Designing an Antibody Fv against a Tox-REase-7 Domain: A Worked Example

The target is a Tox-REase-7 domain-containing protein from Actinomycetes.

Target sequence: MAGVRAAGTTGESLAGIVKNTTRIPSASGKAAYRIPDELNSSVLGEVKNVGSLGYSSQIRDFHTYAVTNDLEFVLYVRPSTVFRGQLAQLEKYGGVTRVDVPGL

Starting antibody Fv, with each chain numbered sequentially from its first residue: VH: DVQLQESGPSLVKPSQTLSLTCSVTGDSIELMVLSWIRKFPGNRLEYMGFVYLEDKASYNPSLKSRISITRDTSKNQYYLDLNSVTTEDTATYYCANRNGAYWGQGTLVTVSA VL: DIVLTQSPATLSVTPGNSVSLSCRASQSVSSKLHWYQQKSHESPRLLIKYKSRSESGIPSRFSGSGSGTDFTLSINSVETEDFGMYFCQQSGGQLYTFGGGTKLEIK

Predicted complex (target, then binder):
Amino acid sequence: MAGVRAAGTTGESLAGIVKNTTRIPSASGKAAYRIPDELNSSVLGEVKNVGSLGYSSQIRDFHTYAVTNDLEFVLYVRPSTVFRGQLAQLEKYGGVTRVDVPGL
Amino acid sequence: DVQLQESGPSLVKPSQTLSLTCSVTGDSIELMVLSWIRKFPGNRLEYMGFVYLEDKASYNPSLKSRISITRDTSKNQYYLDLNSVTTEDTATYYCANRNGAYWGQGTLVTVSA
Amino acid sequence: DIVLTQSPATLSVTPGNSVSLSCRASQSVSSKLHWYQQKSHESPRLLIKYKSRSESGIPSRFSGSGSGTDFTLSINSVETEDFGMYFCQQSGGQLYTFGGGTKLEIK
């Protein structure tokens, strides 16, 4: 599903994060590696400019890395984004922090 | 809604193993990071450790030689085993998720002869 | 181990007045400082997570601030149900630790 793209502005810019280029392992094995949009000593963050979001292998890989490395797992999403399935459950018990970013 | 409930003995003799169970209802524990915390007489709280994805665990170093935290996702339960207890292990034991959003009611365990 | 020092140990307040509770860490915990309330015979209740984010369902009179090593829980216009113990807890180190608590009691 394609997200809404702001002209001349990236999702990272709207979310106010510094873009990360460091690779992390894909614990699910569904990719050679993953590159979260934000990665620092406290946070693993990912911008998801979509209307609906589930617990994909990518999200699972980010979540696994965040838990293992004691990082806050943050998803920057549209105010209207719907979390589905296991991702909604994960948010409910505080395993992921939702941040709504107007303009995505 | 997620609920956590501790179960196990309320009285344990010194040198024995304290074994507690946390039963979780309302959601699968597969993705949860699950903790044991205890409160000593005098209101001091101690984080004992937690178990997380793929049955990995992290323990308070002061307990590391005596503690085991494990889980059984098919029963939706996780466990505390604390070996070689002394009277200093008398406390109220809580199960909780690591983020602190959900807690059991707590269970008092007294260690005495 | 990261030691959390809470002050004061006891705080007496008349309902309607505002208070601030202090938590100081022996080394930086970044924003990974959380606040709990525990009333007699109850389990701890998460109030504030990551220094300043309110947990769902927590009254707006509770707020958190600070960073690094110095953190504050503020309670605007204390209500009678607010009396009890307050603990800070850090998740910035490998070992999570709690402060010794502040008892909030009626003046």

Nothing here was measured in a laboratory: the structures and the effects on binding are all computational predictions.

1. Step 1 makes three substitutions in the starting design: heavy-chain Leu53 to Ser, heavy-chain Asn99 to Trp and light-chain Arg53 to Val. The modelled interface deteriorates sharply, and the starting design remains the best design so far. In that design, heavy-chain Leu53 (CDR-H2) packs against the target's Thr64 and Val67. The side chain of heavy-chain Asn99 (CDR-H3) hydrogen-bonds to the backbone of the target's Gly94, and light-chain Arg53 (CDR-L2) forms a salt bridge with the target's Glu72. With all three changed, the model cannot place the binder reliably, so no new contacts can be read. Valine has no charge to offer Glu72, which may contribute, but the three effects cannot be separated.

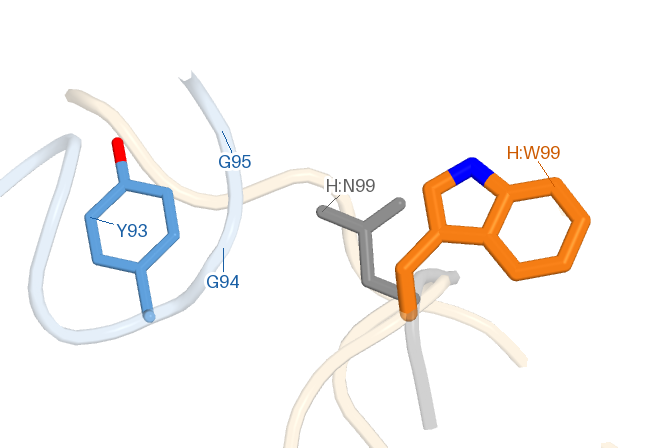
Heavy-chain Asn99 to Trp near the target's Tyr93, Gly94 and Gly95, with the old side chain in gray, the new one in orange and the target's residues in blue. The close-ups each come from a single predicted structure, whose polar contacts are dashed; the discussion ignores those that don't recur across predictions.

2. Step 2 returns to the starting design and combines heavy-chain Leu31 to Ser, heavy-chain Asn99 to Ser and heavy-chain Tyr102 to Arg. The predicted effect is strongly negative, so the set is dropped. Before the change, heavy-chain Leu31 (CDR-H1) packs against the target's Tyr55 and Gln86, while its backbone hydrogen-bonds to the target's Tyr93. Heavy-chain Tyr102 (CDR-H3) packs against the target's Lys92 and Tyr93, and its side chain hydrogen-bonds to the backbone of Lys92. Afterwards the binder has no dependable position. One plausible factor is that arginine brings a positive charge close to the positive Lys92, though the blame cannot be assigned to any one substitution.

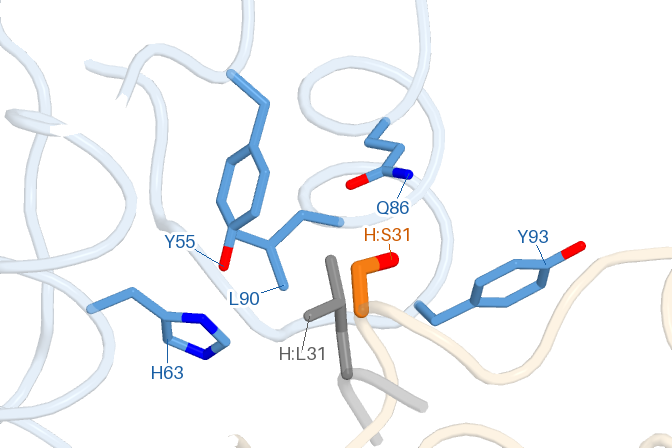
Heavy-chain Leu31 to Ser near the target's Tyr55, His63, Gln86, Leu90 and Tyr93.

3. Step 3 substitutes heavy-chain Leu31 with Thr, light-chain Arg53 with Tyr and light-chain Tyr96 with Asp, again in the starting design. Here too the modelled interface deteriorates by a large margin, and the best design so far is unchanged. Light-chain Tyr96 (CDR-L3) originally packs against the target's Asp70 and hydrogen-bonds to it. The triple variant gives no trustworthy placement, so its own contacts are unknown. Aspartate at position 96 would set one negative charge near another, a likely handicap, but the loss of the Arg53 charge and the change at Leu31 are equally open to suspicion.

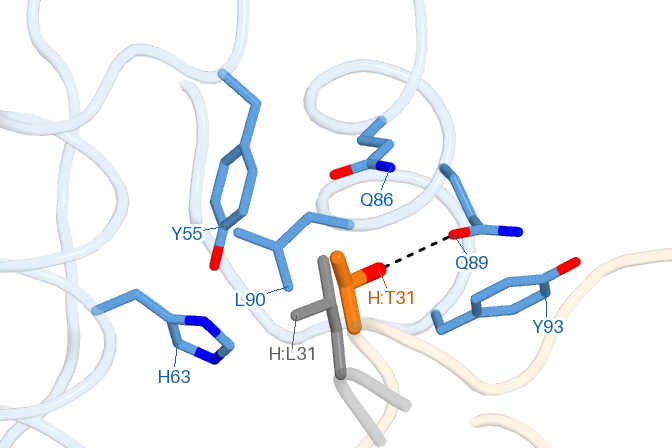
Heavy-chain Leu31 to Thr near the target's Tyr55, His63, Gln86, Gln89, Leu90 and Tyr93.

4. Step 4 tests a single substitution, light-chain Tyr96 to Asn. The predicted effect is close to nil, and the starting design is kept. Tyrosine's packing and hydrogen bond to the target's Asp70 shrink to a marginal contact with asparagine. Elsewhere, the backbone hydrogen bonds from heavy-chain Leu31 and Met32 to the target's Tyr93 disappear, while heavy-chain Asp27 begins to pack against Tyr93 and the side chain of heavy-chain Asn99 hydrogen-bonds to its backbone. These gains may offset the losses, which would suggest that Tyr96 is not a critical anchor.

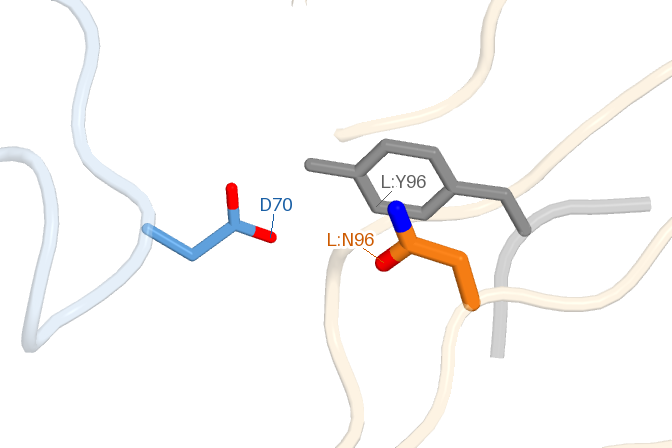
Light-chain Tyr96 to Asn near the target's Asp70.

5. Step 5 changes only heavy-chain Leu53 to Val. The modelled interface deteriorates, and the substitution is not carried forward. Leucine packs against the target's Thr64 and Val67; valine keeps no steady contact with the target. Both side chains are hydrophobic, so the likeliest reason is size: valine is smaller and fills less space. Heavy-chain Asp27 picks up hydrogen bonds to the target's Gln89 and Tyr93, but the backbone hydrogen bonds from heavy-chain Leu31 and Met32 to Tyr93 are lost, and the balance is unfavorable.

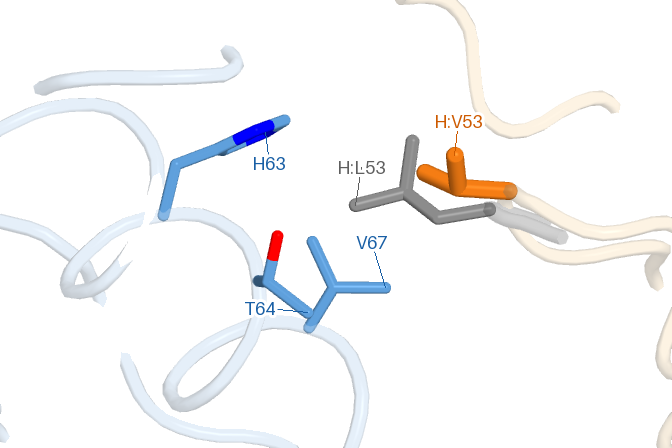
Heavy-chain Leu53 to Val near the target's His63, Thr64 and Val67.

6. Step 6 joins heavy-chain Ala101 to Gly, light-chain Tyr50 to Arg and light-chain Tyr96 to Trp. Taken together they leave the prediction about where it was, and the starting design stays in place. Light-chain Tyr50 (CDR-L2) packs against the target's Glu72; arginine does so too and adds a salt bridge, as expected of opposite charges. Tryptophan at light-chain position 96 still packs against the target's Asp70 but loses tyrosine's hydrogen bond. Heavy-chain Ala101 (CDR-H3) had only a slight contact with the target's Tyr93, and glycine has none that lasts. Gains and losses may cancel, but the individual contributions are hidden.

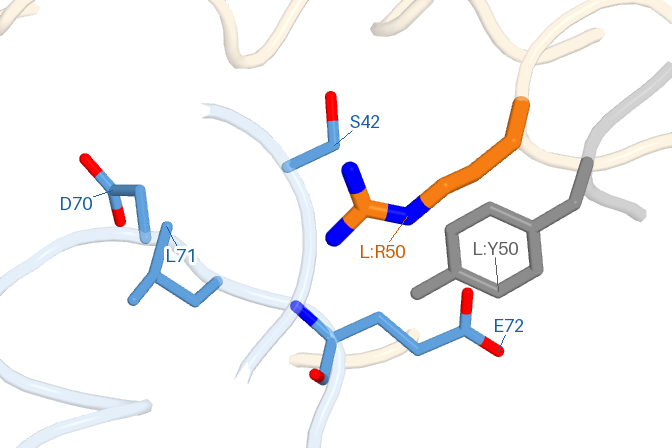
Light-chain Tyr50 to Arg near the target's Ser42, Asp70, Leu71 and Glu72.

7. Step 7 applies heavy-chain Asp27 to Glu, heavy-chain Tyr102 to Phe and light-chain Gly93 to Pro. The modelled interface neither gains nor loses noticeably, so nothing is carried forward. Heavy-chain Asp27 (CDR-H1) packs against the target's Gln89, whereas glutamate forms a salt bridge with the target's Lys92 and both packs against and hydrogen-bonds to Tyr93. Phenylalanine at heavy-chain position 102 keeps the packing against Lys92 and Tyr93 but, lacking a hydroxyl, gives up the hydrogen bond to the backbone of Lys92. Light-chain position 93 (CDR-L3) has no steady contact with either residue. The new salt bridge may compensate for the lost hydrogen bond.

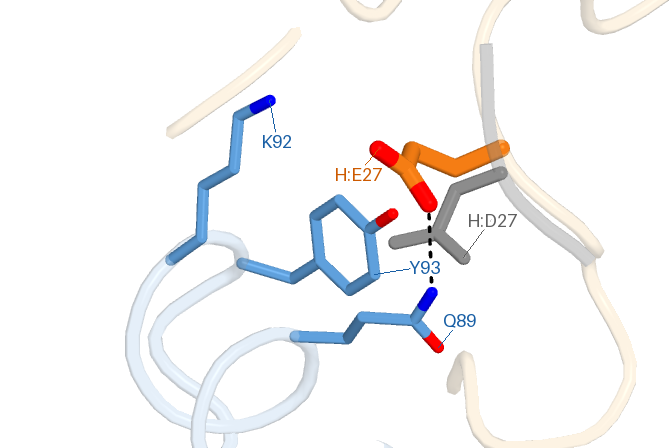
Heavy-chain Asp27 to Glu near the target's Gln89, Lys92 and Tyr93.

8. Step 8 brings together heavy-chain Asp27 to Glu, heavy-chain Leu31 to Gln and light-chain Tyr50 to Arg. The predicted effect is strongly negative, and the starting design is still the best design so far. No reliable placement survives, so the fate of each contact is unknown. The Glu27 and Arg50 substitutions were each tolerated in other sets, which draws attention to Gln31: a polar side chain may suit poorly the place where leucine packs against the target's Tyr55 and Gln86. That remains a suspicion, since Gln31 is not tested alone.

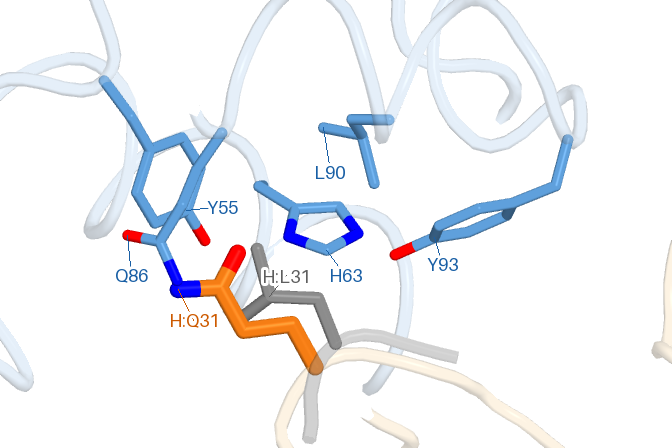
Heavy-chain Leu31 to Gln near the target's Tyr55, His63, Gln86, Leu90 and Tyr93.

9. Step 9 changes heavy-chain Leu31 to Pro on its own. Its predicted effect is negligible, and the starting design is retained. Proline still packs against the target's Tyr55 and Gln86 and now also against Gln89 and Tyr93, but the backbone hydrogen bond to Tyr93 is gone. Heavy-chain Phe50, Tyr52 and Leu53 gain packing against the target's Val67, Thr68 and Arg60 respectively, while light-chain Tyr96 loses its contacts with Asp70. Proline is nonpolar like leucine, which probably helps preserve the packing.

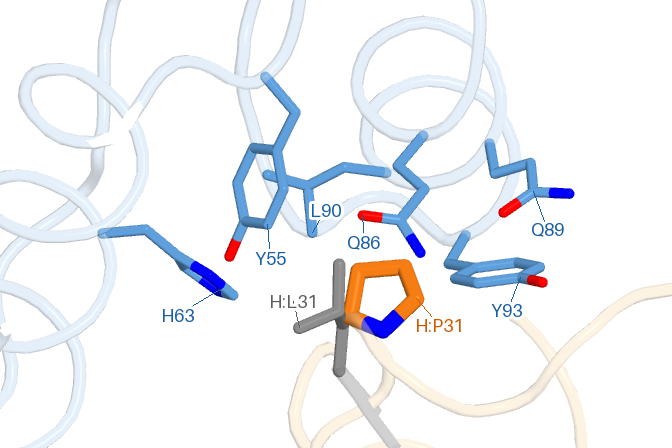
Heavy-chain Leu31 to Pro near the target's Tyr55, His63, Gln86, Gln89, Leu90 and Tyr93.

10. Step 10 replaces heavy-chain Tyr52 with Met. The modelled interface improves, and this variant becomes the best design so far. Both tyrosine and methionine, in CDR-H2, pack against the target's Val67, so the direct contact looks much the same. Elsewhere, the side chain of heavy-chain Asn99 gains a hydrogen bond to the backbone of the target's Tyr93. Methionine's nonpolar side chain may simply be a better match for Val67, but the contacts do not fully explain the gain.

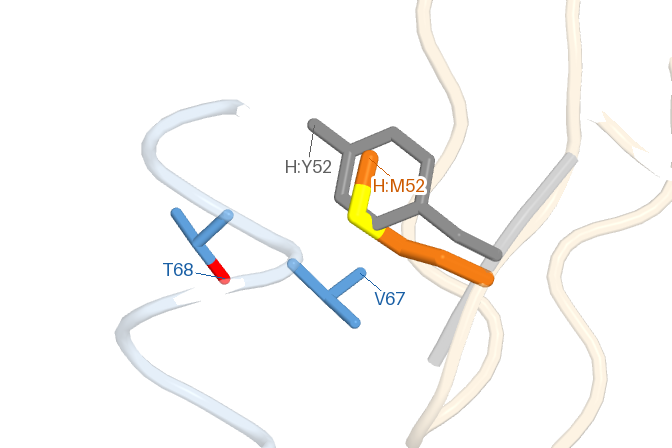
Heavy-chain Tyr52 to Met near the target's Val67 and Thr68.

11. Step 11 starts from the Met52 design and changes heavy-chain Leu53 to Gln. Alone, this substitution has a negative predicted effect, and the Met52 design is kept. Leucine packs here against the target's His63 and Val67; glutamine instead hydrogen-bonds to Tyr55 and Thr64. Heavy-chain Asp27 also gains a hydrogen bond to Gln89, and heavy-chain Arg98 packs against Val67. The new polar contacts apparently do not repay the lost hydrophobic packing.

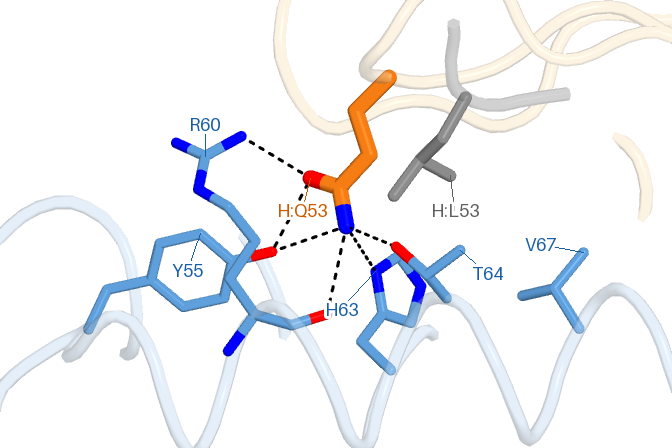
Heavy-chain Leu53 to Gln near the target's Tyr55, Arg60, His63, Thr64 and Val67.

12. Step 12 substitutes light-chain Lys32 with Val in the Met52 design. The modelled interface deteriorates, and lysine is retained. Light-chain Lys32 (CDR-L1) packs against the target's Ser42, and its side chain hydrogen-bonds to the backbone of Asp70. Valine packs against Asp70 but cannot form a side-chain hydrogen bond, a likely cause of the decline. Heavy-chain Asp27 gains a salt bridge with the target's Lys92 and new contacts with Tyr93, yet these do not rescue the prediction.

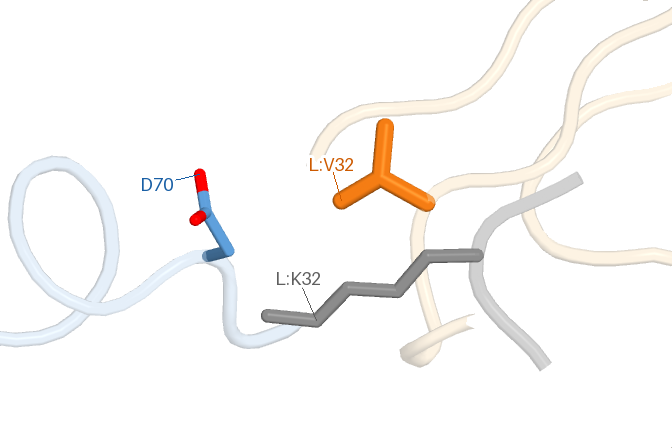
Light-chain Lys32 to Val near the target's Asp70.

13. Step 13 changes heavy-chain Arg98 to His, again in the Met52 design. The predicted effect is negative, so arginine stays. Heavy-chain Arg98 (CDR-H3) forms a salt bridge with the target's Asp70, and its side chain hydrogen-bonds to the backbone of Val67. Histidine has only a faint contact with Val67. It is shorter than arginine and usually carries less positive charge, which probably explains the lost salt bridge. A new salt bridge from heavy-chain Asp27 to the target's Lys92 does not make up the difference.

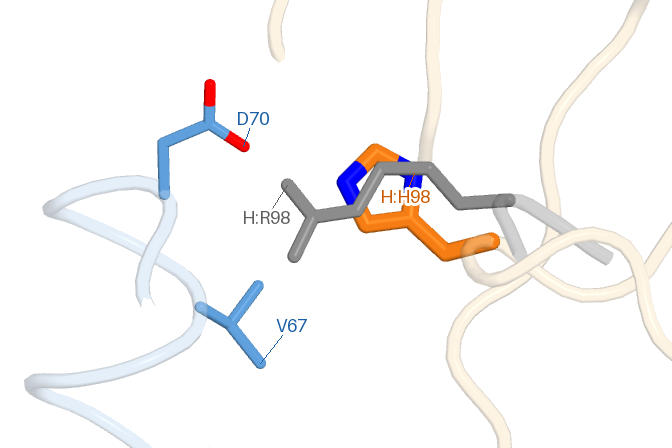
Heavy-chain Arg98 to His near the target's Val67 and Asp70.

14. Step 14 combines heavy-chain Asn97 to Arg, heavy-chain Asn99 to Tyr and light-chain Arg53 to Leu. The modelled interface deteriorates severely, and the Met52 design remains the best design so far. Both asparagines use their side chains to hydrogen-bond to the target's backbone: Asn97 at Tyr93, and Asn99 at Tyr93 and Gly94. Light-chain Arg53 holds its salt bridge with Glu72. The variant has no dependable placement. Larger side chains may not fit where the asparagines sit, and leucine cannot replace arginine's charge, but the set does not show which change matters most.

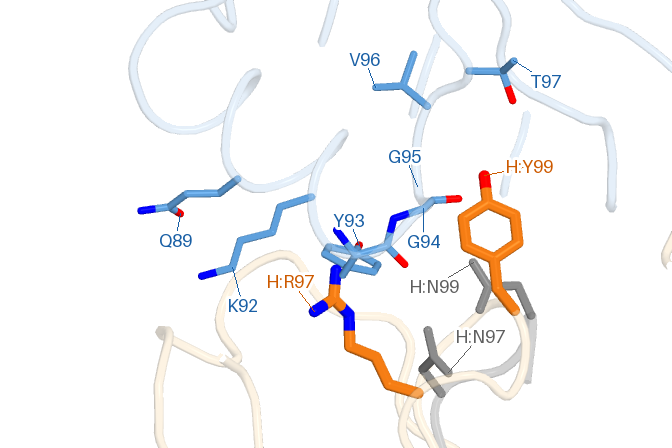
Heavy-chain Asn97 to Arg and Asn99 to Tyr near the target's Gln89, Lys92, Tyr93, Gly94, Gly95, Val96 and Thr97.

15. Step 15 places heavy-chain Leu31 to Val, heavy-chain Leu53 to Gln and light-chain Ser31 to Tyr in the Met52 design. The predicted effect is positive and large, and the triple variant becomes the best design so far. Valine keeps leucine's packing against the target's Tyr55 and Gln86, though not its backbone hydrogen bond to Tyr93. Gln53 hydrogen-bonds to Tyr55, His63, Thr64 and the backbone of Arg60, and packs against Arg60. Light-chain Ser31 (CDR-L1) had no steady contact; tyrosine packs against Ser42 and Glu72 and hydrogen-bonds to Glu72. Heavy-chain Asp27 also gains a salt bridge with Lys92. Since Gln53 alone was unfavorable in this same design, the gain seems to depend on its partners, but their shares are not isolated.

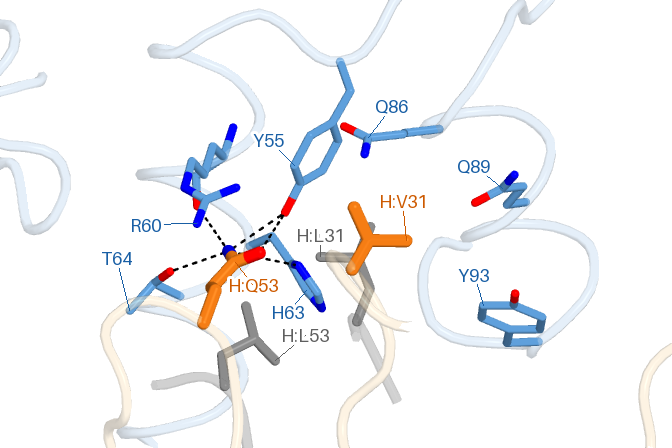
Heavy-chain Leu31 to Val and Leu53 to Gln near the target's Tyr55, Arg60, His63, Thr64, Gln86, Gln89 and Tyr93.

16. Step 16 changes light-chain Ser54 to Leu in the design from step 15. The prediction hardly moves, and Ser54 is kept. Neither serine nor leucine at this CDR-L2 position has a steady contact with the target, which fits the absence of a clear effect.

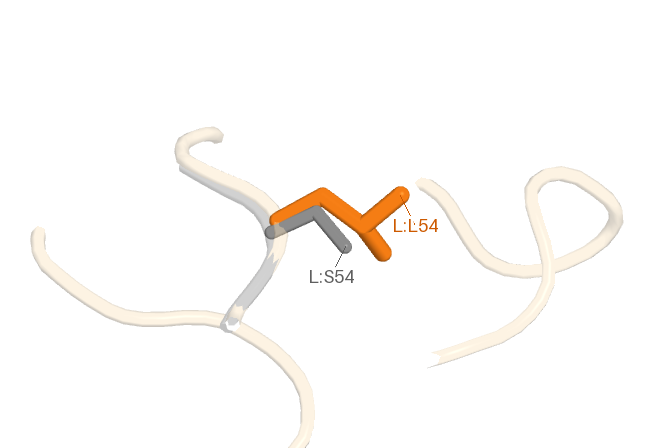
Light-chain Ser54 to Leu, with no target residue close enough to be drawn.

The best design overall is the one from step 15, predicted to be far better than the starting design. It carries heavy-chain Val31, Met52 and Gln53 and light-chain Tyr31.

Final design: VH: DVQLQESGPSLVKPSQTLSLTCSVTGDSIEVMVLSWIRKFPGNRLEYMGFVMQEDKASYNPSLKSRISITRDTSKNQYYLDLNSVTTEDTATYYCANRNGAYWGQGTLVTVSA VL: DIVLTQSPATLSVTPGNSVSLSCRASQSVSYKLHWYQQKSHESPRLLIKYKSRSESGIPSRFSGSGSGTDFTLSINSVETEDFGMYFCQQSGGQLYTFGGGTKLEIK

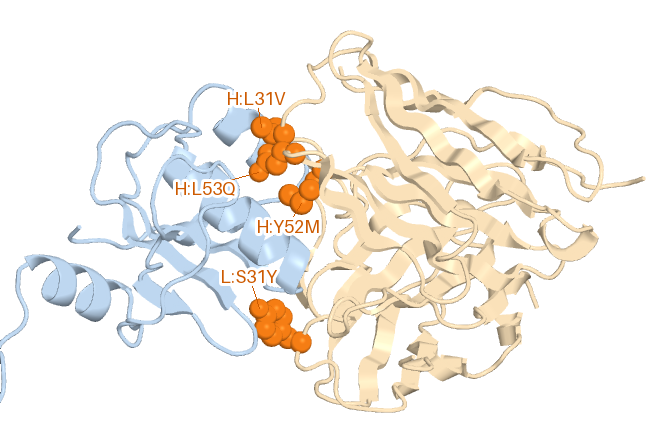
The whole final complex, with the target in pale blue, the binder in pale orange and the side chains that differ from the starting design as orange spheres.

What this target wants from a binder, as far as the predictions show, is a nonpolar center flanked by well-placed charge and hydrogen bonding. In the heavy chain, they favor a nonpolar side chain at position 31, against the target's Tyr55 and Gln86. Proline was neutral there and valine belonged to the best set, while serine, threonine and glutamine appeared only in sets that failed. Methionine is favored at position 52, against Val67. Position 53 depends on its surroundings: leucine was better than valine or glutamine when each was tested alone, yet glutamine belongs to the best design.

Charge should complement the target. The clearest cases are heavy-chain Arg98, facing Asp70, and light-chain Lys32, bonding to the backbone of Asp70; replacing either alone was unfavorable. Light-chain Arg53, facing Glu72, looks worth keeping, though it was replaced only in sets that failed. An acid at heavy-chain position 27 can pair with Lys92, and aspartate and glutamate both appear usable.

Heavy-chain Asn97 and Asn99 reach the target's backbone around Tyr93 and Gly94. The predictions favor leaving them alone, with the caution that neither was tested singly. At light-chain position 31, a tyrosine that can both pack and hydrogen-bond near Ser42 and Glu72 looks promising, though its own effect is not isolated. Light-chain Tyr96 appears replaceable, and Ser54 offers little leverage. The changes to avoid are those that remove a charge facing Asp70, and, more tentatively, those that put polar side chains at heavy-chain position 31 or bulky ones at the two asparagines.